# Mutating a minibinder against A-type ATP synthase subunit F

The target is A-type ATP synthase subunit F: MEIAIVGTPEFTLGFQLAGIMRLHNPESIEETGNVLRTMLEEDEVGIIVIDAAELTRLPDKLRQRLSDSISPTVLGIGTEEDNTLRESIKSALGVDLWK

The starting design is a 93-residue minibinder: ALRQLQRLARRLEKAIRQLDAIKPDISPSKYRFFLRILRAKLRAARYLIRMKKGPGALSEAAAQIFVRAIGRQVEDLEIGVNELRRRVAAAKS

A model of the two together, with the target as the first chain:
């Protein structure tokens, strides 16, 4: 089971220096989506780490697959706020708990 | 970082137990929504614990990034589960 990092070389460099070997540097949102779809089918990837800003740019169907995935599980990190989980909870409960 | 990850895993396990306790009183779709996400994050936390302990040790800097990212999600999930618990309690009064 591996941790895979998806992002620009600037984003992935710190993880590489920390010893994470599976890095993907797609050059477009389309390529990012293709890499993610491939990894969702792999048994070896347990955690996908992606820049939170990239998650917001993905097609809604793919974002939902990523949010629902147990293995791999997807973590959005970075300086931009990723509200995907909060939006999903608001939708499920019918109320905004963070206003 | 290892103790922080262990605490996050315990919080997720507690949230799952709380969700299971109200399962008969909430819609199946709400139950499945929270259960799937809670299990996914618990699996991630447990995997990171194994990596931090193991021979291919996760660096402390990387571990702290994962603690922060998972911690924000755990906090939001706890708020959601607690809202469901509040609704169940109110319906019984």
């Amino acid at each position: 089971m591996e941790i895979a990092i998806v992002g620009t070389p600037e984003f992935t460099l710190g993880f590489q220096l920390a010893g994470i070997m599976r890095l993907h540097n797609p050059e477009s949102i389309e390529e990012t989506g293709n890499v993610l779809r491939t990894m969702l089918e792999e048994d070896e990837v347990g955690i996908i780490v992606i820049d939170a800003a990239e998650l917001t740019r993905l097609p809604d169907k793919l974002r939902q697959r990523l949010s629902d995935s147990i293995s791999p599980t997807v973590l959005g990190i970075g300086t931009e706020e990723d509200n995907t989980l909060r939006e999903s909870i608001k939708s499920a409960l019918g109320v905004d708990l963070w206003k | 970082a290892l103790r922080q990850l262990q605490r996050l895993a315990r919080r997720l396990e507690k949230a799952i137990r709380q969700l299971d306790a109200i399962k008969p009183d909430i819609s199946p779709s709400k139950y499945r929504f929270f259960l799937r996400i809670l299990r996914a994050k618990l699996r991630a936390a447990r995997y990171l614990i194994r990596m931090k302990k193991g021979p291919g040790a996760l660096s402390e800097a990387a571990a702290q990034i994962f603690v922060r990212a998972i911690g924000r999600q755990v906090e939001d999930l706890e708020i959601g589960v607690n809202e469901l618990r509040r609704r169940v309690a109110a319906a019984k009064s």

All structures and binding outcomes here are computational estimates, and none has been measured.

## The binder's two contact helices and the loop between them

The first variant of the binder, p.Gly54Glu + p.Ile65Tyr, is predicted to be a far better binder than the starting design. On helix 3, Tyr65 lies against target Phe15 and Ile77, as the isoleucine did, while loop position 54 has no lasting contact before or after. Elsewhere, binder Lys41 gains target Leu75, and binder Arg43 reaches target Ser69 and Ile70. The contacts do not reveal which mutation matters. Both are carried forward.

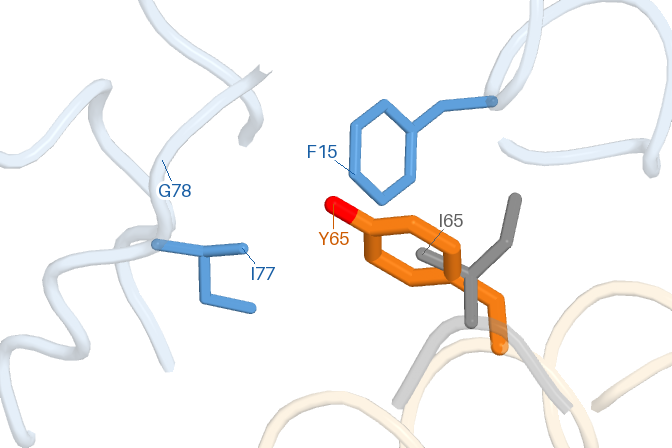
Binder p.Ile65Tyr beside target Phe15, Ile77 and Gly78, with the old side chain in gray, the new one in orange and target residues in blue. The close-ups each come from a single predicted structure, whose polar contacts are dashed; a bond that most other predictions lack is treated as absent in the text.

For p.Ala40Ile + p.Lys41His, predicted affinity rises relative to the best design so far. Both positions lie on binder helix 2. Ala40 only grazed target Thr73, whereas the larger, branched isoleucine rests against it, and His41 keeps the lysine's contact with target Leu75. Better filling of the space beside Thr73 may help, although neither mutation is tested alone. Both are kept.

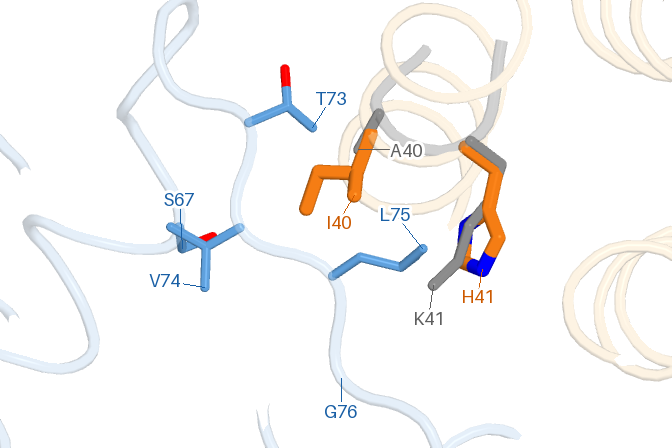
Binder p.Ala40Ile + p.Lys41His near target Ser67, Thr73, Val74 and Leu75.

In the p.Gln73Leu + p.Leu77Thr variant, the binder's modelled hold on the target is weaker. On helix 3, Leu73 still meets target Leu85 but cannot reproduce the glutamine's hydrogen bond to the backbone of target Gly76. Binder Thr77, shorter and more polar than leucine, scarcely reaches Leu85. Either loss could explain the decline, and the pair is dropped.

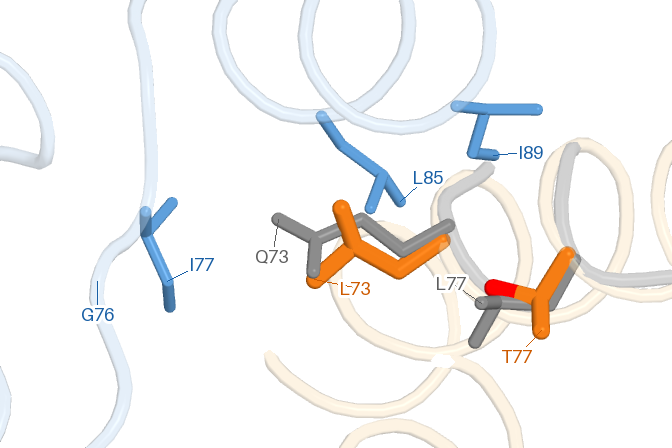
Binder p.Gln73Leu + p.Leu77Thr with target Gly76, Ile77, Leu85 and Ile89.

## Helix 2 along the target's strands

Swapped into the best design so far, p.Lys30Ala + p.Arg43Gly severely impairs predicted binding. Binder Lys30 laid its long side chain against target Leu93, a contact alanine loses. Binder Arg43 hydrogen-bonded to target Thr73 and the Ser69 backbone while leaning on target Ile70. Glycine supplies none of this and may also loosen the helix. Neither mutation is kept.

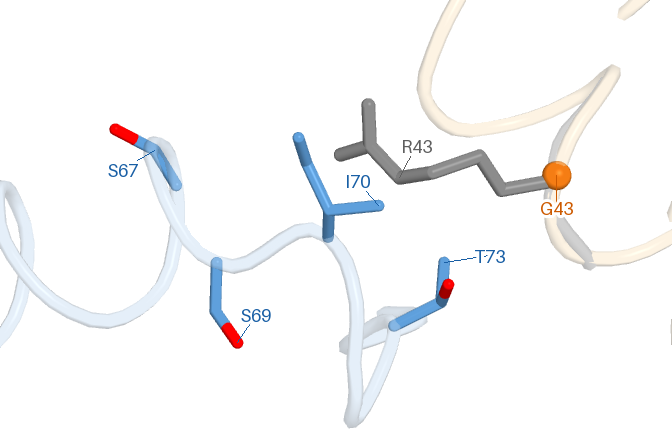
Binder p.Arg43Gly beside target Ser67, Ser69, Ile70 and Thr73.

The p.Arg43Leu + p.Met51Ala variant is expected to bind far less tightly than the best design so far. Binder Leu43 still touches target Thr73, but a hydrocarbon side chain cannot donate arginine's hydrogen bonds. Further along helix 2, Ala51 gives up the methionine's nonpolar contact with target Met1 and Ile3. The helix thus appears to lose both polar and hydrophobic support, and the variant is set aside.

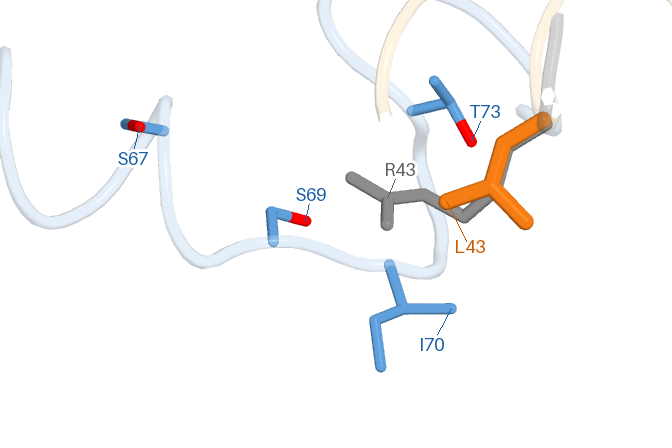
Binder p.Arg43Leu beside target Ser67, Ser69, Ile70 and Thr73.

Within the binder, p.Tyr47Ile + p.Tyr65Ile leaves computed affinity about the same. Binder Ile47 stays against target Met1 and Ile47 but lacks the tyrosine's hydrogen bonds to the backbones of target Glu2 and Gly46. Binder Ile65 keeps target Phe15 and releases Ile77. The remaining nonpolar contact may suffice, or a new hydrogen bond from binder Arg72 to the target's Gly78 backbone may compensate. The best design so far is unchanged.

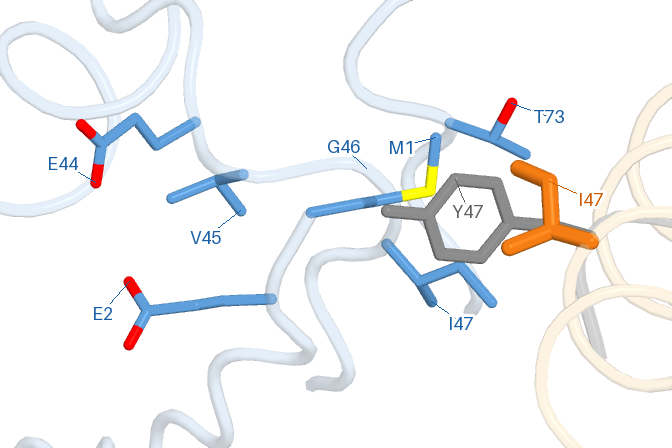
Binder p.Tyr47Ile among target Met1, Glu2, Gly46 and Ile47.

With p.Ile40Gly + p.Arg43Ser, the prediction is a much worse binder. Binder Gly40 has no side chain to press against target Thr73. Binder Ser43 still hydrogen-bonds to that threonine but falls short of target Ser69 and Ile70. Shrinking residues a helical turn apart probably leaves this patch poorly covered, and glycine may add unwanted flexibility. The pair is discarded.

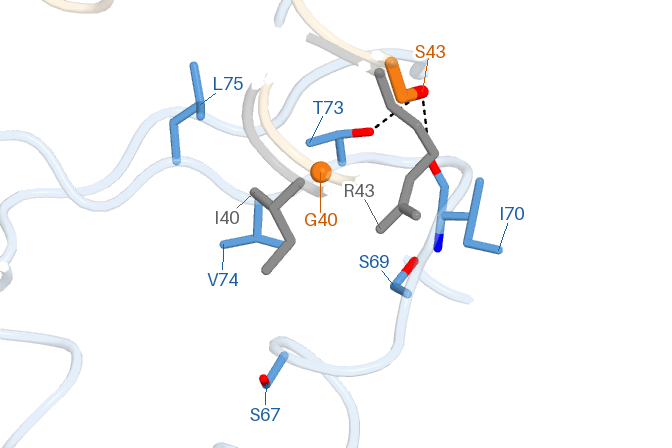
Binder p.Ile40Gly + p.Arg43Ser facing target Ser69, Ile70, Thr73 and Leu75.

## The nonpolar surface beneath the helices

For p.Phe66Gln + p.Leu84Ala, predicted affinity falls steeply. In the best design so far, Phe66 on helix 3 nestles among target Ile3, Phe15, Val49 and Ile77, and binder Leu84 meets target Leu93. The variant cannot be placed reliably on the target, so its contacts are unknown. A polar amide plausibly suits that oily pocket poorly, though shortening Leu84 could also contribute. Both mutations are left behind.

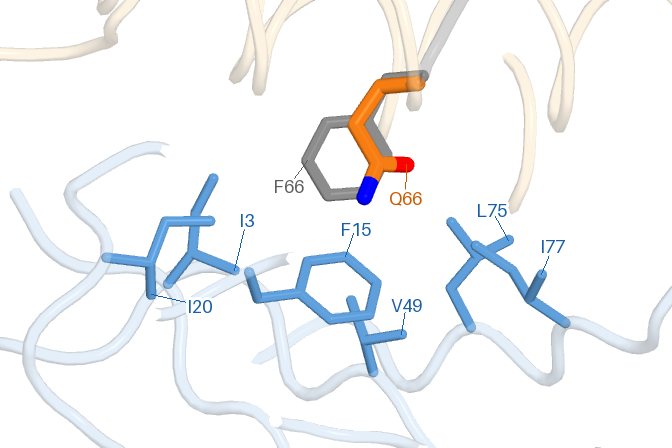
Binder p.Phe66Gln, laid onto the earlier design's pose, with target Ile3, Phe15, Val49 and Ile77.

In the p.Arg72Met + p.Ile79Leu variant, the binder's computed hold is essentially unchanged. On helix 3, Met72 loses the arginine's contact with target Glu80, and Leu79 keeps target Trp98 while letting go of Leu97. These positions seem to have some latitude, with leucine preserving the size and nonpolar character of isoleucine. The mutations are not adopted.

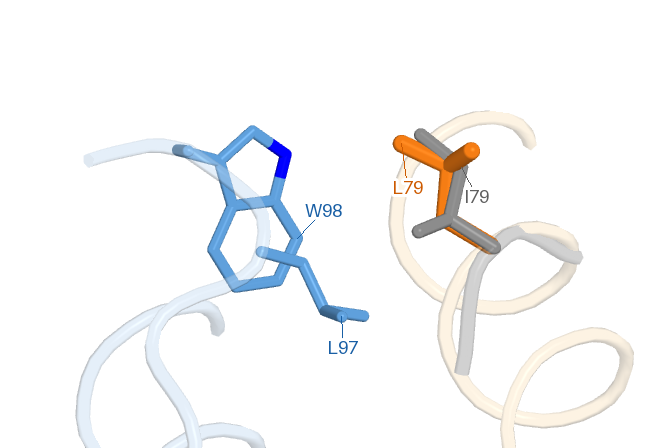
Binder p.Ile79Leu next to target Leu97 and Trp98.

Introduced into the best design so far, p.His41Ile + p.Leu77Phe greatly impairs modelled binding. Binder Ile41 loses the histidine's contact with target Leu75. Binder Phe77 reaches target Ile89 as well as Leu85, but binder Phe34 loses Ile89, which suggests that the new ring displaces a neighbour. Binder Ile40 and Arg43 also loosen their grip on target Thr73. A contact gained locally can come with losses elsewhere, and this variant is not retained.

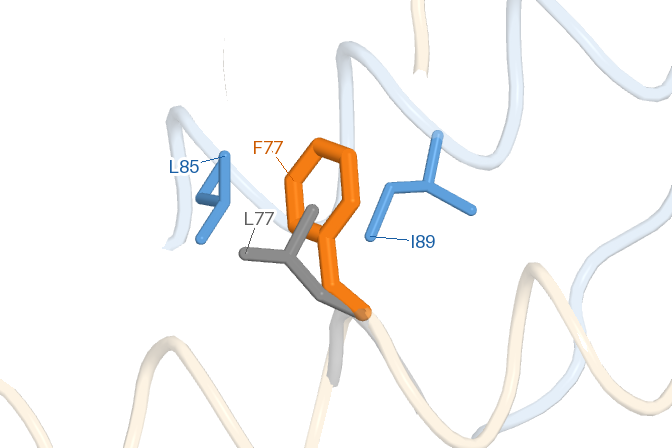
Binder p.Leu77Phe next to target Leu85 and Ile89.

The p.Ala44Phe + p.Arg50Ile variant is predicted to bind much less tightly than the best design so far. On helix 2, Phe44 engages target Ile47, Val49 and Leu75, a surface the alanine hardly reached, while position 50 loses only a faint touch on target Met1. Meanwhile binder Tyr47 loses its hydrogen bonds to the target backbone. The ring may wedge the helix out of its seat despite having suitably nonpolar partners. Neither mutation goes forward.

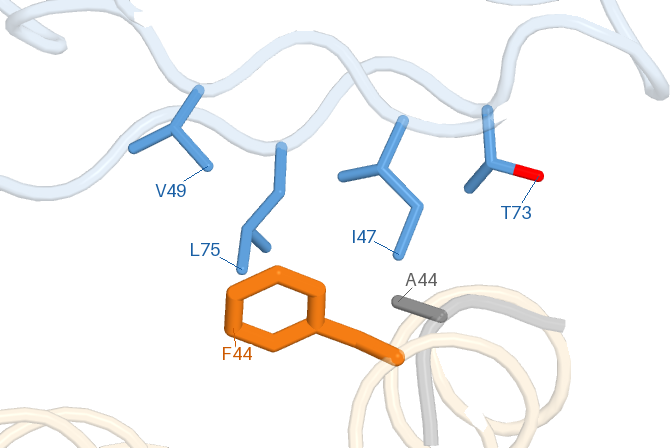
Binder p.Ala44Phe against target Ile47, Val49, Thr73 and Leu75.

Within the binder, p.Phe66Asn + p.Arg72Lys sharply decreases predicted affinity. No dependable arrangement of the complex emerges, so only the old contacts offer guidance. Lysine keeps the positive charge of binder Arg72, which lay against target Glu80, whereas asparagine puts a small polar group in place of the ring that filled the target's hydrophobic pocket. The loss of binder Phe66 is the likelier cause, as with glutamine earlier. The pair is dropped.

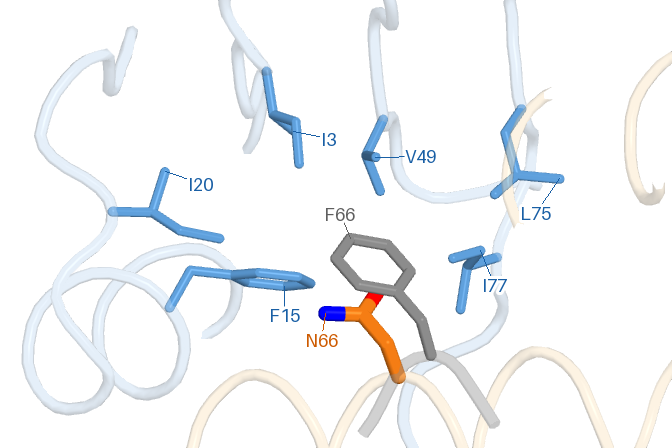
Binder p.Phe66Asn with target Ile3, Phe15, Ile20, Val49, Leu75 and Ile77.

The p.Arg43Trp + p.Ala44Tyr variant is modelled as a far worse binder. The binder shifts on the target: Trp43 leaves the arginine's partners and merely brushes target Ile3, while Tyr44 lands on target Phe15 and Ile77. Binder Tyr47 loses target Met1 and its backbone hydrogen bonds. Together with the phenylalanine variant, this suggests that the original pose has little room for a ring at position 44. The variant is set aside.

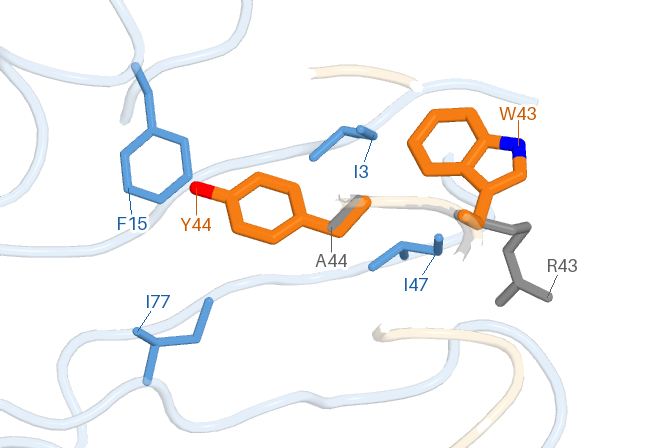
Binder p.Arg43Trp + p.Ala44Tyr, with the old binder laid onto the new pose, near target Ile3, Phe15, Ile47 and Ile77.

## Charged and polar contacts

For p.Ile40Asp + p.Asp76Glu, computed affinity falls below that of the best design so far. Binder Asp40 trades the isoleucine's contact with target Thr73 for a charge with no evident partner. On helix 3, Glu76 preserves the salt bridge to target Arg86 but loses the hydrogen bond to target Trp98, perhaps because the extra carbon misplaces the carboxylate. Conserving charge need not conserve geometry. Neither mutation is kept.

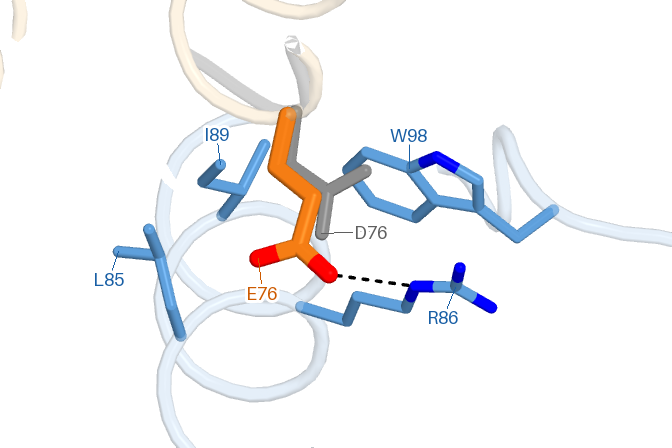
Binder p.Asp76Glu among target Leu85, Arg86, Ile89 and Trp98.

In the p.Lys30Ile + p.Arg36Glu variant, the binder's hold is expected to be weaker. On helix 2, Ile30 only skims target Leu93, where the lysine made steady contact. Binder Arg36 had little direct contact, but glutamate there brings a negative charge close to target Asp68. Repulsion and lost packing are both plausible costs, and the pair is discarded.

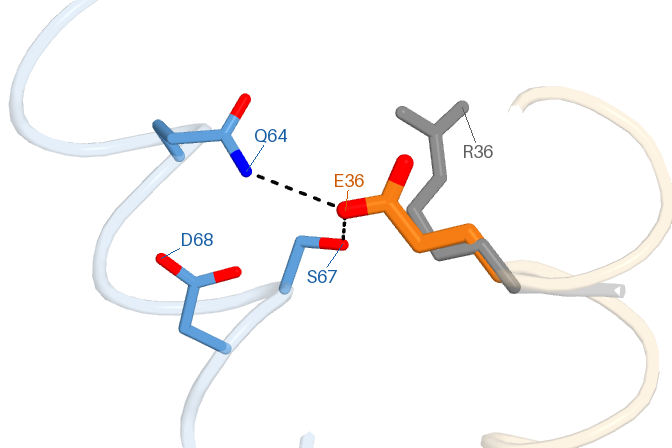
Binder p.Arg36Glu near target Gln64, Ser67 and Asp68.

Placed in the best design so far, p.Arg43Ser + p.Tyr47Ala impairs predicted binding. Binder Ser43 still touches target Thr73, and binder Ala47 still touches target Met1 and Ile47, but the hydrogen bonds of both original side chains disappear. Since an earlier variant gives up Tyr47 with little net effect, suspicion falls more on the loss of Arg43, although alanine also offers less surface than isoleucine. Neither mutation is adopted.

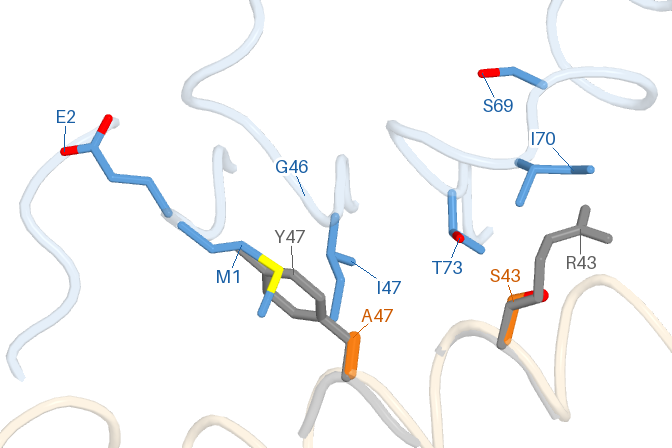
Binder p.Arg43Ser + p.Tyr47Ala with target Met1, Glu2, Gly46, Ile47, Ser69 and Thr73.

## The connecting loop and its flanking helices

The p.Ser59Thr + p.Tyr65Ile variant is predicted to bind more tightly than the best design so far. In the binder's loop, Thr59 adds a methyl group and keeps the serine's hydrogen bond to the backbone of target Ala18. Binder Ile65, the starting residue, retains target Phe15 but not Ile77. The contacts do not explain the gain, though it suggests that position 65 needs no aromatic ring. Both mutations are carried forward.

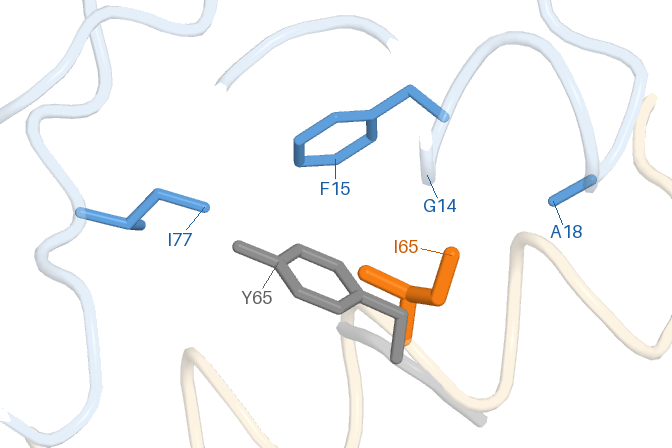
Binder p.Tyr65Ile beside target Gly14, Phe15, Ala18 and Ile77.

Within the binder, p.Ile70Asp + p.Leu84Trp greatly decreases computed affinity. On helix 3, Ile70 rested on target Leu75 and Leu84 on target Leu93. The variant has no trustworthy placement from which to read new contacts. Burying a carboxylate against leucine is generally costly, and tryptophan may be too bulky for its site, so either could be responsible. The variant is dropped.

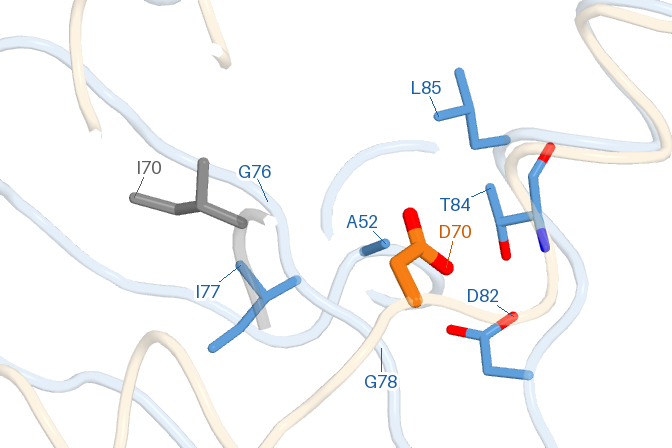
Binder p.Ile70Asp, laid onto the earlier design's pose, near target Gly76, Ile77, Gly78, Asp82 and Leu85.

With p.Arg36Glu + p.Ala61Leu, the prediction is a worse binder than the best design so far. Where binder Arg36 made only glancing contact, Glu36 hydrogen-bonds to target Ser67, but it again sits near target Asp68. On helix 3, Leu61 meets target Ala18 just as alanine did. Elsewhere, binder Phe33 loses target Ile89 and binder Ile37 loses target Leu85. Charge repulsion would fit both Glu36 variants, though neither isolates it. These mutations are not kept.

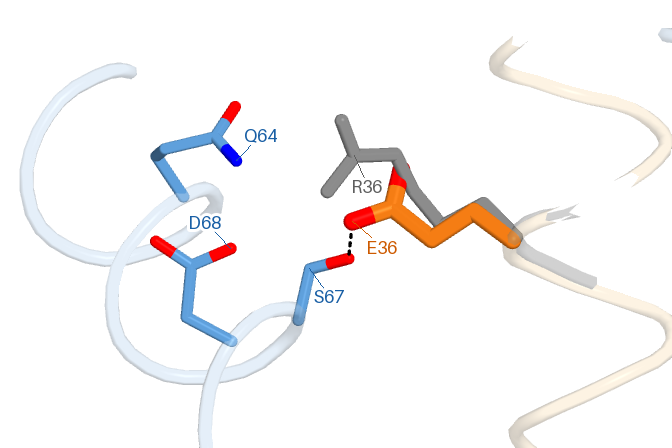
Binder p.Arg36Glu facing target Gln64, Ser67 and Asp68.

## The whole interface

The best design overall carries p.Ala40Ile + p.Lys41His + p.Gly54Glu + p.Ser59Thr, with position 65 back at isoleucine, and is predicted to bind far better than the start.

Its sequence is: ALRQLQRLARRLEKAIRQLDAIKPDISPSKYRFFLRILRIHLRAARYLIRMKKEPGALTEAAAQIFVRAIGRQVEDLEIGVNELRRRVAAAKS

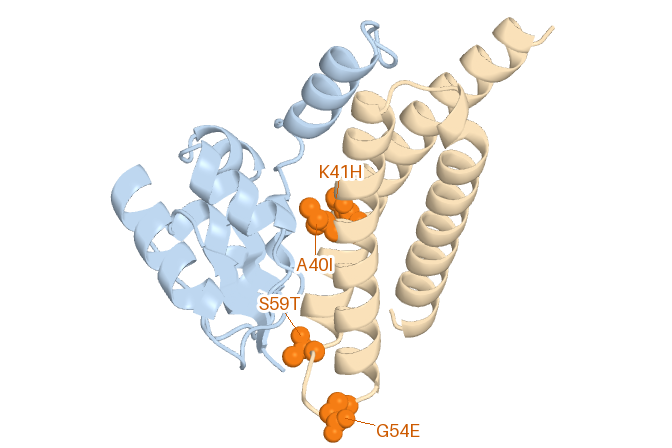
The final complex, with the target in pale blue, the binder in pale orange and the side chains that differ from the start as orange spheres.

Because the mutations come in pairs, preferences at single positions remain inferences. The predictions favor a well-fitted hydrophobic face across both binder helices. Binder Phe66 fills the pocket around target Ile3, Phe15 and Val49, binder Ile70 covers target Leu75, and binder Met51 covers target Met1 and Ile3. Binder Phe33, Phe34, Ile37, Leu77 and Leu84, with the long chain of Lys30, line the target helix bearing Leu85, Ile89 and Leu93.

They also favor polar side chains of suitable reach: arginine at binder position 43 for target Ser69 and Thr73, glutamine at 73 for the target's Gly76 backbone, and aspartate at 76 for target Arg86 and Trp98. Binder Ile40, His41, Glu54 and Thr59 accompany the predicted gains, while positions 47, 65 and 79 appear to accept other sizeable nonpolar residues.

On the binder, the predictions argue against polar residues at 66, a charge at 70, aromatic bulk at 44, glycine or aspartate at 40, a negative charge at 36, and giving up Arg43 or Leu77.